Our starting design was an antibody Fv, modelled against an acyl carrier protein from Cyanophyceae.

The target: MQSHESQDIERSVCELLKDIVGSQRQLCLRHRLVKDLKIDSDVLSFEFAIPLQEKLKIDVPDDEWLNVYTIEDAINLLKRYQSK

The starting design: VH: EVQLVESGPALVKPTQTLTLTCSFSGFSVSDSDIYISWIRQPPGKALEWLALIDLDEDSNYITYSSSLKTRLTISKDTSKSQVVLTMTNMDPVDTATYYCARLTFLDPSGNTGLDLWGRGTLVTVSS VL: QPVLTQPPSASGTPGQRVTISCSGSSSKIGRVIISWYQQVPGTAPKLLIYGNNQRPSGVPDRFSGSKSATSASLAISGLQSEDEADYYCAAKLGFGEPNVVFGGGTKLTVL

Backbone model:
């Protein structure tokens, strides 16, 4: 049950990032969203964080996203608010 | 001892380029979570953030104040434990104390803060 | 660029509780992370509060931070004469970006 839900979060994060940076891009959990993937902060807010929360039906306080630096950080944040 | 020391000229003429050096010691640059920031403060006025650079040797991450970015250049030489700020076309309104400060991750939640500041160096721009 | 608004001054007497507010002009405070800095006259600023409400080691627990959707506050309880200083809020605005911008500062006078 939790393993399946964790896979849904990871899959959704990776799929959306590939939509933003290109489907051919190799992604690693340690990749930094701004520094490595070169995604603008505004794009991360409107095209990543908001759509993820809508798709996964997870409600994350807006300022929690500001401390997300890596792909893994995003996954862990979503897992934390999914299970409360 | 962990410290940051600002150095540069005390007096600059209008239109000249200011070069400031931040010398850091007592902490390792091999950690990927350390940044150096420059902040200025005109006499009797508020703090103003200028620029930030990642000390990670594998990173080229730099950001500048949007209002001043055309006048600012920040660079690092980690082998000398130095960060350098250059500000072009100085004007009397740029008279201020210039600080360098360390920004670090303060907890596992990813919170950051300017936890170490130099003493500052006063730069006067006068004709 | 966002402007953080603080009252230019505040005052209190020893032993009282004082609050200093920080609000945003163009963005909601609920979307940013607030830190607070203390600057004693003639010295460099010192980190007082980070992560909206966290105290670094060595900062007395009479200093506290809070944040709502519309404002952030620094509270100082048990006010002491050495608390006379300038206080700055600072906001982290960018998703995944470490930099901050400063408010205009509040001069606290201890009567």
């Amino acid at each position: 049950m939790q393993s399946h839900e964790s896979q849904d979060i990871e899959r959704s994060v990776c799929e959306l990032l590939k939509d933003i940076v290109g489907s051919q891009r190799q992604l690693c959990l340690r990749h930094r969203l701004v520094k490595d993937l070169k995604i603008d902060s505004d794009v991360l807010s409107f095209e990543f964080a908001i759509p993820l929360q809508e798709k996964l039906k997870i409600d994350v306080p807006d300022d929690e996203w500001l401390n997300v630096y890596t792909i893994e950080d995003a996954i862990n944040l979503l897992k934390r608010y999914q299970s409360k | 001892e962990v410290q940051l020391v600002e150095s540069g000229p005390a007096l600059v003429k209008p239109t000249q380029t200011l070069t400031l050096t931040c010398s850091f010691s007592g902490f390792s640059v091999s950690d990927s979570d350390i940044y150096i920031s420059w902040i200025r403060q005109p006499p009797g006025k508020a703090l103003e953030w200028l620029a930030l650079i990642d000390l990670d040797e594998d990173s080229n991450y730099i950001t500048y104040s949007s209002s001043l970015k055309t006048r600012l250049t920040i660079s690092k030489d980690t082998s000398k434990s130095q960060v350098v700020l250059t500000m072009t076309n100085m004007d009397p309104v740029d008279t201020a104390t210039y600080y360098c400060a360390r920004l670090t991750f303060l907890d596992p939640s990813g919170n950051t803060g300017l936890d170490l500041w130099g003493r500052g160096t006063l730069v006067t721009v006068s004709s | 660029q966002p402007v953080l608004t603080q009252p230019p001054s505040a005052s209190g007497t020893p032993g009282q509780r004082v609050t200093i507010s920080c609000s945003g002009s163009s963005s909601k405070i609920g979307r940013v992370i607030i830190s607070w800095y203390q600057q004693v006259p003639g010295t460099a600023p010192k980190l007082l509060i980070y992560g909206n409400n966290q105290r670094p080691s060595g900062v007395p627990d009479r200093f506290s931070g809070s944040k709502s959707a519309t404002s952030a506050s620094l509270a100082i309880s048990g006010l002491q004469s050495e608390d006379e200083a300038d206080y700055y809020c600072a906001a982290k605005l960018g998703f995944g970006e470490p930099n901050v911008v400063f408010g205009g500062g509040t001069k606290l006078t201890v009567l």

Every structure and every effect on binding here is a prediction, presumably a reasonable guess, but not a measurement. Binder residues carry H: or L: for the heavy or light chain, target residues have no prefix, and numbering runs sequentially along each chain.

Let's look at how the design sat. Heavy CDR1 and CDR2 faced R32, V34 and K35, while heavy CDR3 reached N67 and Y69. The light chain met the acidic D62 and D63 with L:R31 and L:K67, and its CDR3 lay against the helices bearing L44 and W65. Each variant was built on the running best, initially this design.

## Variant 1: L:F95→R

The substitution L:F95→R was predicted to be strongly deleterious. This CDR3 phenylalanine had nestled among S41, L44, S45, W65 and V68, with its backbone hydrogen-bonded to S41. Arginine left no reliable pose, probably because a charge is costly to bury in such nonpolar surroundings.

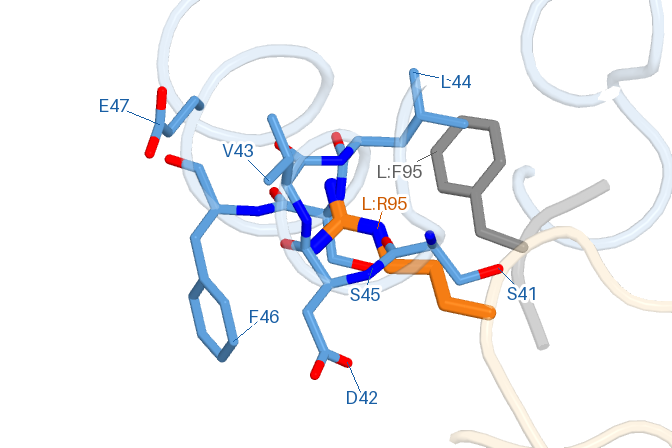
L:F95→R laid onto the earlier pose near S41, L44 and S45, with the old side chain gray, the new one orange and target residues blue. In every panel, a dashed line is a polar contact in that particular model; the text counts only contacts that most of the models share.

## Variant 2: H:G110→D

For H:G110→D, the predicted effect was negative. The glycine, in heavy CDR3, had only brushed N67 and Y69, yet with aspartate the binder's placement became uncertain. Perhaps the loop had little room there for a charged side chain.

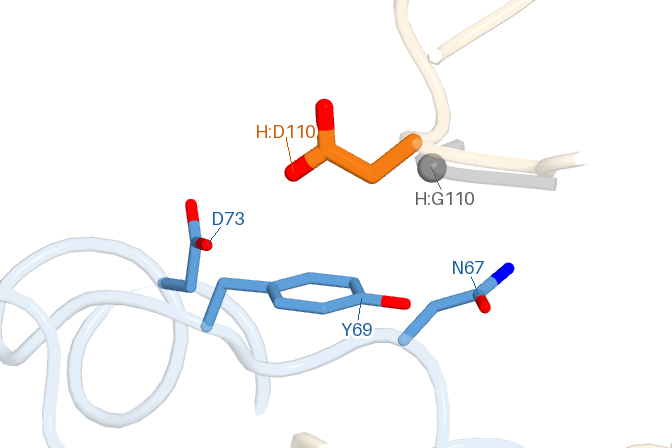
H:G110→D beside N67, Y69 and D73.

## Variant 3: L:K92→F

L:K92→F had a large negative predicted effect. From light CDR3, the lysine had leaned on L66 and hydrogen-bonded to its backbone, as well as to N67 and Y69. A phenyl ring cannot donate those bonds, which may be why no convincing complex emerged.

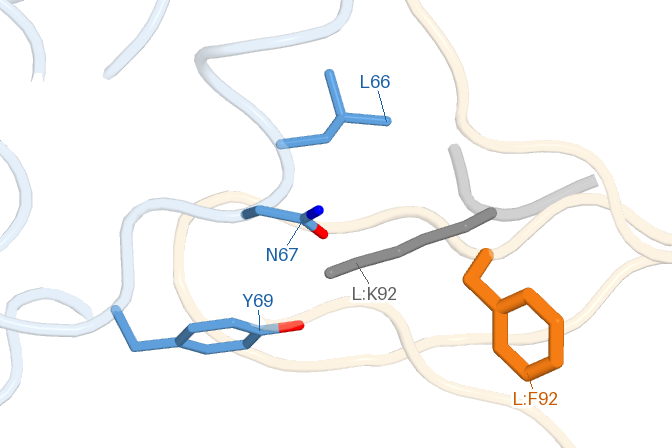
L:K92→F laid onto the earlier pose, with L66, N67 and Y69.

## Variant 4: L:G96→M

Next came L:G96→M, predicted to be highly deleterious. The glycine had made a backbone-to-backbone hydrogen bond with L66, and with methionine the pose was unresolved. Such a close approach plausibly depended on glycine's small size and flexibility.

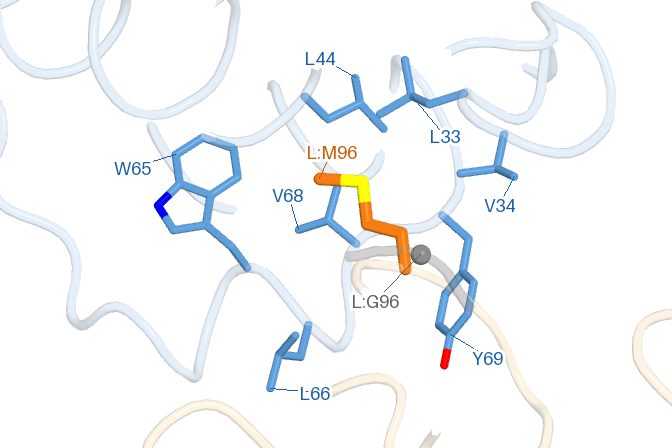
L:G96→M among L33, V34, L44 and L66.

## Variant 5: H:F105→I + L:Q54→K

Together, H:F105→I + L:Q54→K were predicted to be neutral. In heavy CDR3, isoleucine rested against Y69 as phenylalanine had, suggesting that this contact did not require a ring. Neither side chain at L:54, in CDR2, engaged the target consistently. Elsewhere H:Y35 lost its packing against K35, and the pair was not kept.

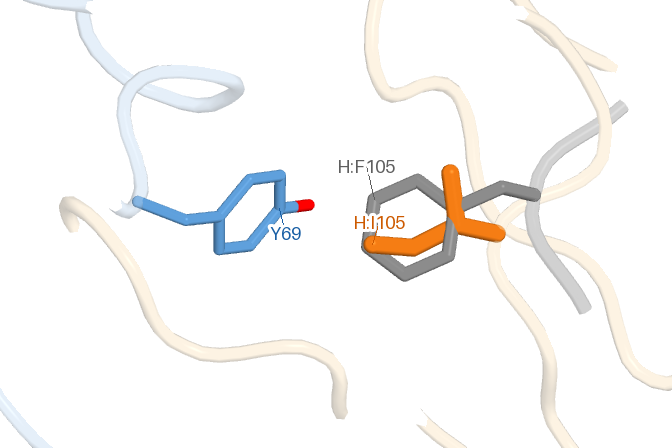
H:F105→I next to Y69.

## Variant 6: H:F105→I + H:S109→N

With H:F105→I + H:S109→N, the predicted effect was negligible. Isoleucine again met Y69, and asparagine preserved serine's hydrogen bond to N67, understandably for a bond made through the backbone. The starting design remained the running best.

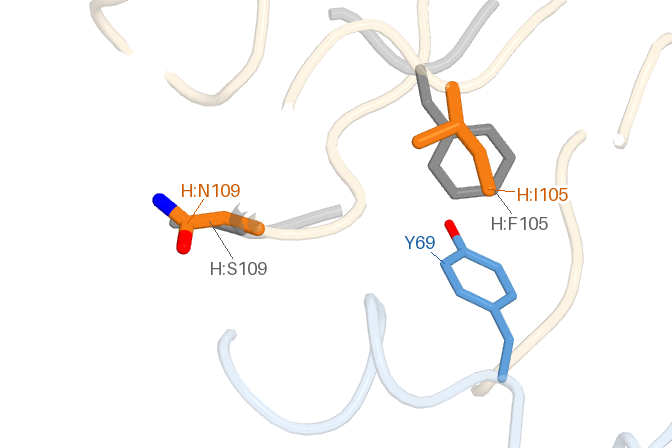
H:F105→I + H:S109→N, shown with Y69.

## Variant 7: H:S109→N + L:K92→R

The pair H:S109→N + L:K92→R was predicted to be beneficial, and both were carried forward. H:N109 retained the backbone bond to N67, and arginine reproduced lysine's contacts with L66, N67 and Y69. Nearby, L:F95 gained packing against L33 and F48.

Arginine, a longer cationic donor, may have let the loop settle differently. The neutral result of variant 6 points toward it, but it was never tried alone, so the credit stays with the pair.

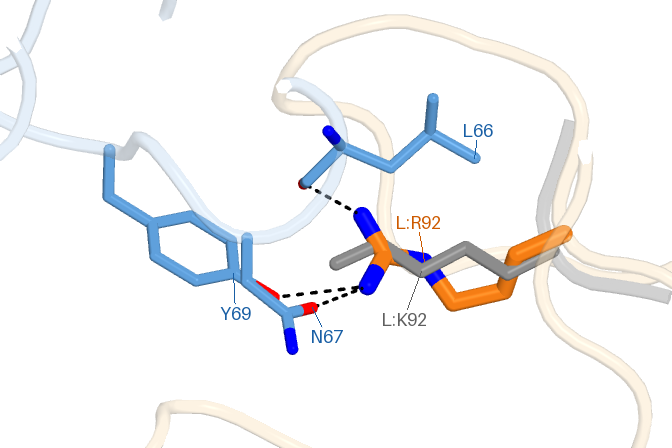
L:K92→R beside L66, N67 and Y69.

## Variant 8: H:Y61→F

The predicted effect of H:Y61→F was positive, giving a new running best. This CDR2 ring lay against V34 and K35 with or without its hydroxyl. Around it, H:D33 gained a salt bridge to R32, and H:D54 packed against K35. A less polar ring may better suit valine and the hydrocarbon stem of lysine.

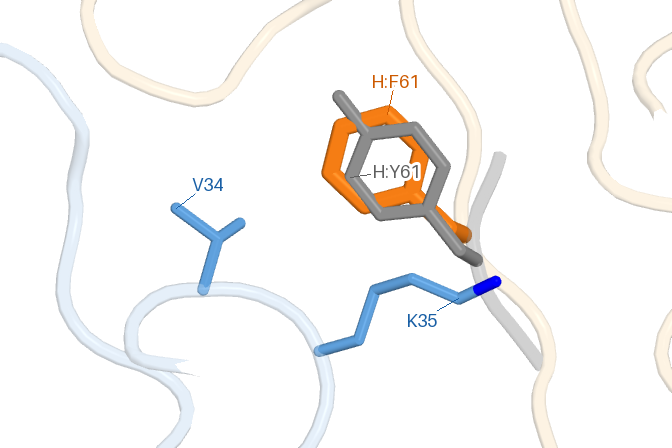
H:Y61→F with V34 and K35.

## Variant 9: H:D33→Q + L:V32→K

H:D33→Q + L:V32→K, one in each CDR1, were predicted to be deleterious and were dropped. Glutamine gave up the salt bridge to R32, merely grazing R32 and K35, while lysine, like valine before it, hardly reached D63 and L66.

Elsewhere, H:D56 gained a salt bridge to K35 and the L:G96 backbone bond to L66 reappeared, but L:N52 lost a hydrogen bond to D63 and L:F95 its packing on S41. These mixed changes did not single out a cause.

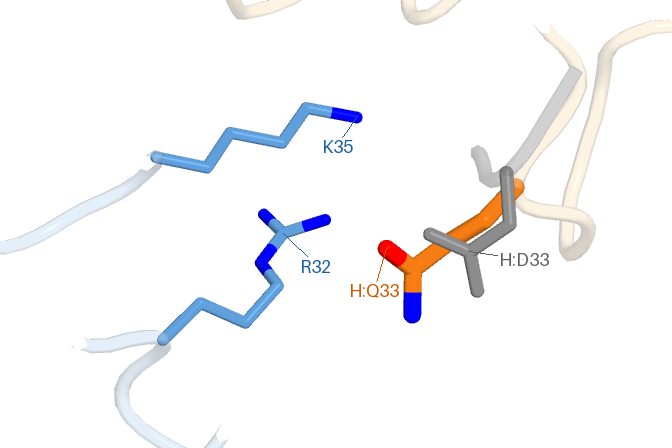
H:D33→Q near R32 and K35.

## Variant 10: L:P98→M

L:P98→M was predicted to be beneficial and joined the running best. Proline had made no lasting contact from this CDR3 position, whereas methionine reached Y69, and L:F95 added A49. A flexible, sulfur-containing chain sits well on an aromatic ring. The new packing apparently outweighed losing the H:D33 salt bridge to R32 and the packing of L:F95 on S41.

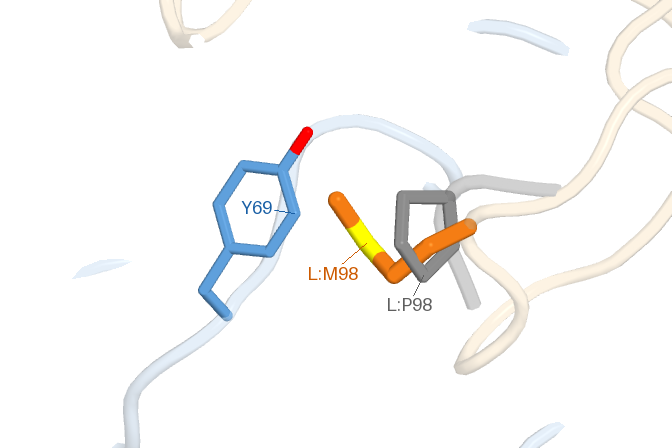
L:P98→M beside Y69.

## Variant 11: H:Y35→F

For H:Y35→F, the predicted effect was strongly negative. This CDR1 tyrosine had both hydrogen-bonded to K35 and packed against it, while phenylalanine scarcely touched it. The H:D56 salt bridge to R32 also went, as did packing between L:R92 and Y69. Compare variant 8: the same hydroxyl was removed, but here it had a partner and probably steadied this side of the interface.

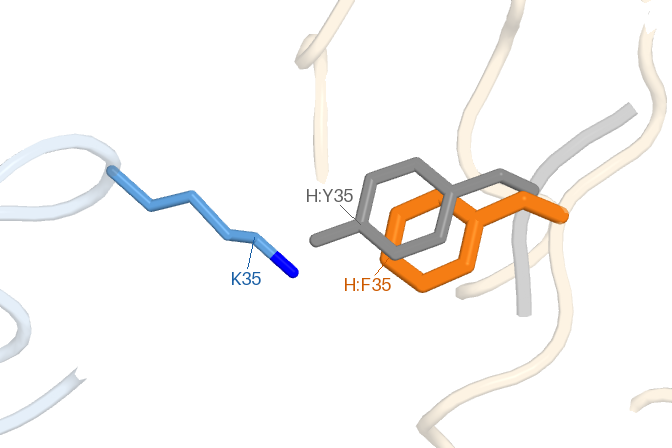
H:Y35→F next to K35.

## Variant 12: L:F95→Y + L:G96→M

Combining L:F95→Y + L:G96→M was predicted to be severely deleterious. By now L:F95 was surrounded by L33, L44, F48, A49, W65 and V68, and L:G96 skimmed V34 and L44. The variant had no dependable pose. Burying a hydroxyl there could be costly, but methionine alone had already been damaging, so we cannot judge tyrosine separately.

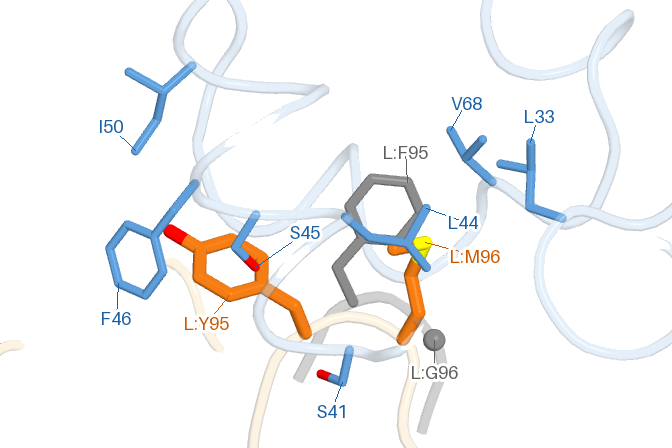
L:F95→Y + L:G96→M laid onto the earlier pose, near L33, S41, L44 and V68.

## Variant 13: L:R92→F + L:F95→T

A large negative effect was predicted for L:R92→F + L:F95→T. Phenylalanine lacks the donors that arginine offered L66, N67 and Y69, and threonine is probably too small to fill the hydrophobic pocket around L:F95. Either could explain why the binder could no longer be placed with confidence.

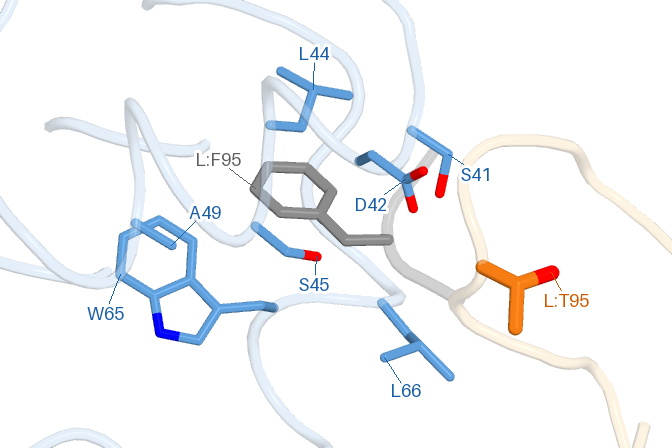
L:F95→T laid onto the earlier pose, among S41, L44, A49 and W65.

## Variant 14: L:I33→A + L:G94→D

L:I33→A + L:G94→D were predicted to be very deleterious. The CDR1 isoleucine had rested on L66, and the CDR3 glycine had lightly touched S41 and L66. No trustworthy pose remained. Lost hydrophobic contact, crowding by the new carboxylate, or both may have been responsible.

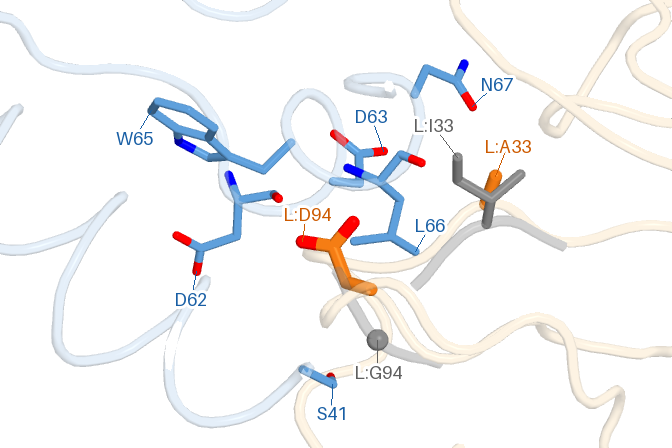
L:I33→A + L:G94→D laid onto the earlier pose, with S41, D62, D63 and L66.

## Variant 15: L:R31→N

The predicted effect of L:R31→N was sharply negative. Asparagine still lay against D62 from light CDR1, but arginine's salt bridge was gone, and L:R92 stopped packing on Y69. Touching D62 was seemingly not enough without the opposite charge.

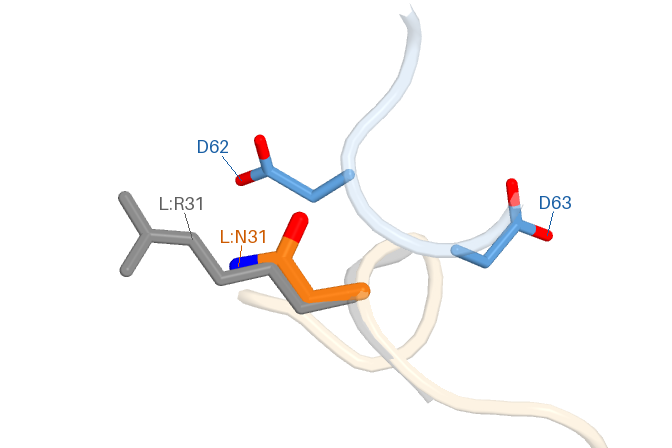
L:R31→N facing D62 and D63.

## Variant 16: H:D54→W + L:R31→Q

The substitutions H:D54→W + L:R31→Q were predicted to be strongly deleterious. In heavy CDR2, tryptophan lay against R32 and K35 but could not replace aspartate's salt bridge to K35. Glutamine likewise touched D62 without pairing with its charge, and H:D56 lost its bridge to R32. Lost charge pairing was the likely cause, though tryptophan's share is unknown.

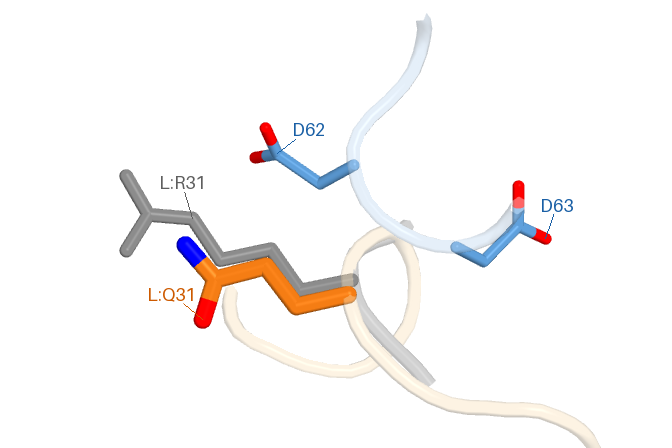
L:R31→Q alongside D62 and D63.

## What this target wants

The overall best was variant 10, carrying H:Y61→F + H:S109→N + L:K92→R + L:P98→M. Relative to the start, the predicted effect was strongly positive, and the interface was modelled with confidence.

The final design: VH: EVQLVESGPALVKPTQTLTLTCSFSGFSVSDSDIYISWIRQPPGKALEWLALIDLDEDSNFITYSSSLKTRLTISKDTSKSQVVLTMTNMDPVDTATYYCARLTFLDPNGNTGLDLWGRGTLVTVSS VL: QPVLTQPPSASGTPGQRVTISCSGSSSKIGRVIISWYQQVPGTAPKLLIYGNNQRPSGVPDRFSGSKSATSASLAISGLQSEDEADYYCAARLGFGEMNVVFGGGTKLTVL

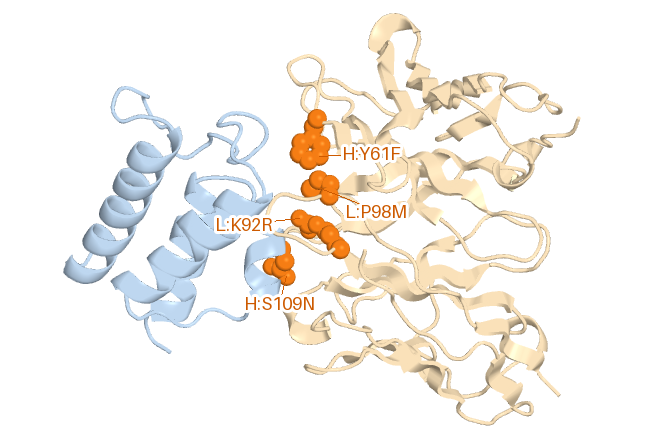
The whole final complex, with the target pale blue, the binder pale orange and side chains that differ from the start as orange spheres.

So what did the predictions favor? In light CDR3, they favored phenylalanine at L:95, in the hydrophobic pocket around L44 and W65, and a cationic donor at L:92 for L66, N67 and Y69, arginine in the best design. Nonpolar packing helped too, with methionine at L:98 on Y69 and phenylalanine at H:61 on V34 and K35.

On the flanks, they favored complementary polar partners: arginine at L:31 for D62 and tyrosine at H:35 for K35. The best design also kept aspartates at H:54 and H:56 opposite K35 and R32, although neither was tested alone. H:105 and H:109 appeared more forgiving.

The predictions argued against a charge in the L:95 pocket, a phenyl ring at L:92, and removing the charge at L:31 or the hydroxyl at H:35. They also favored keeping the glycines at L:96 and H:110, where the loops seemed to have little room for more.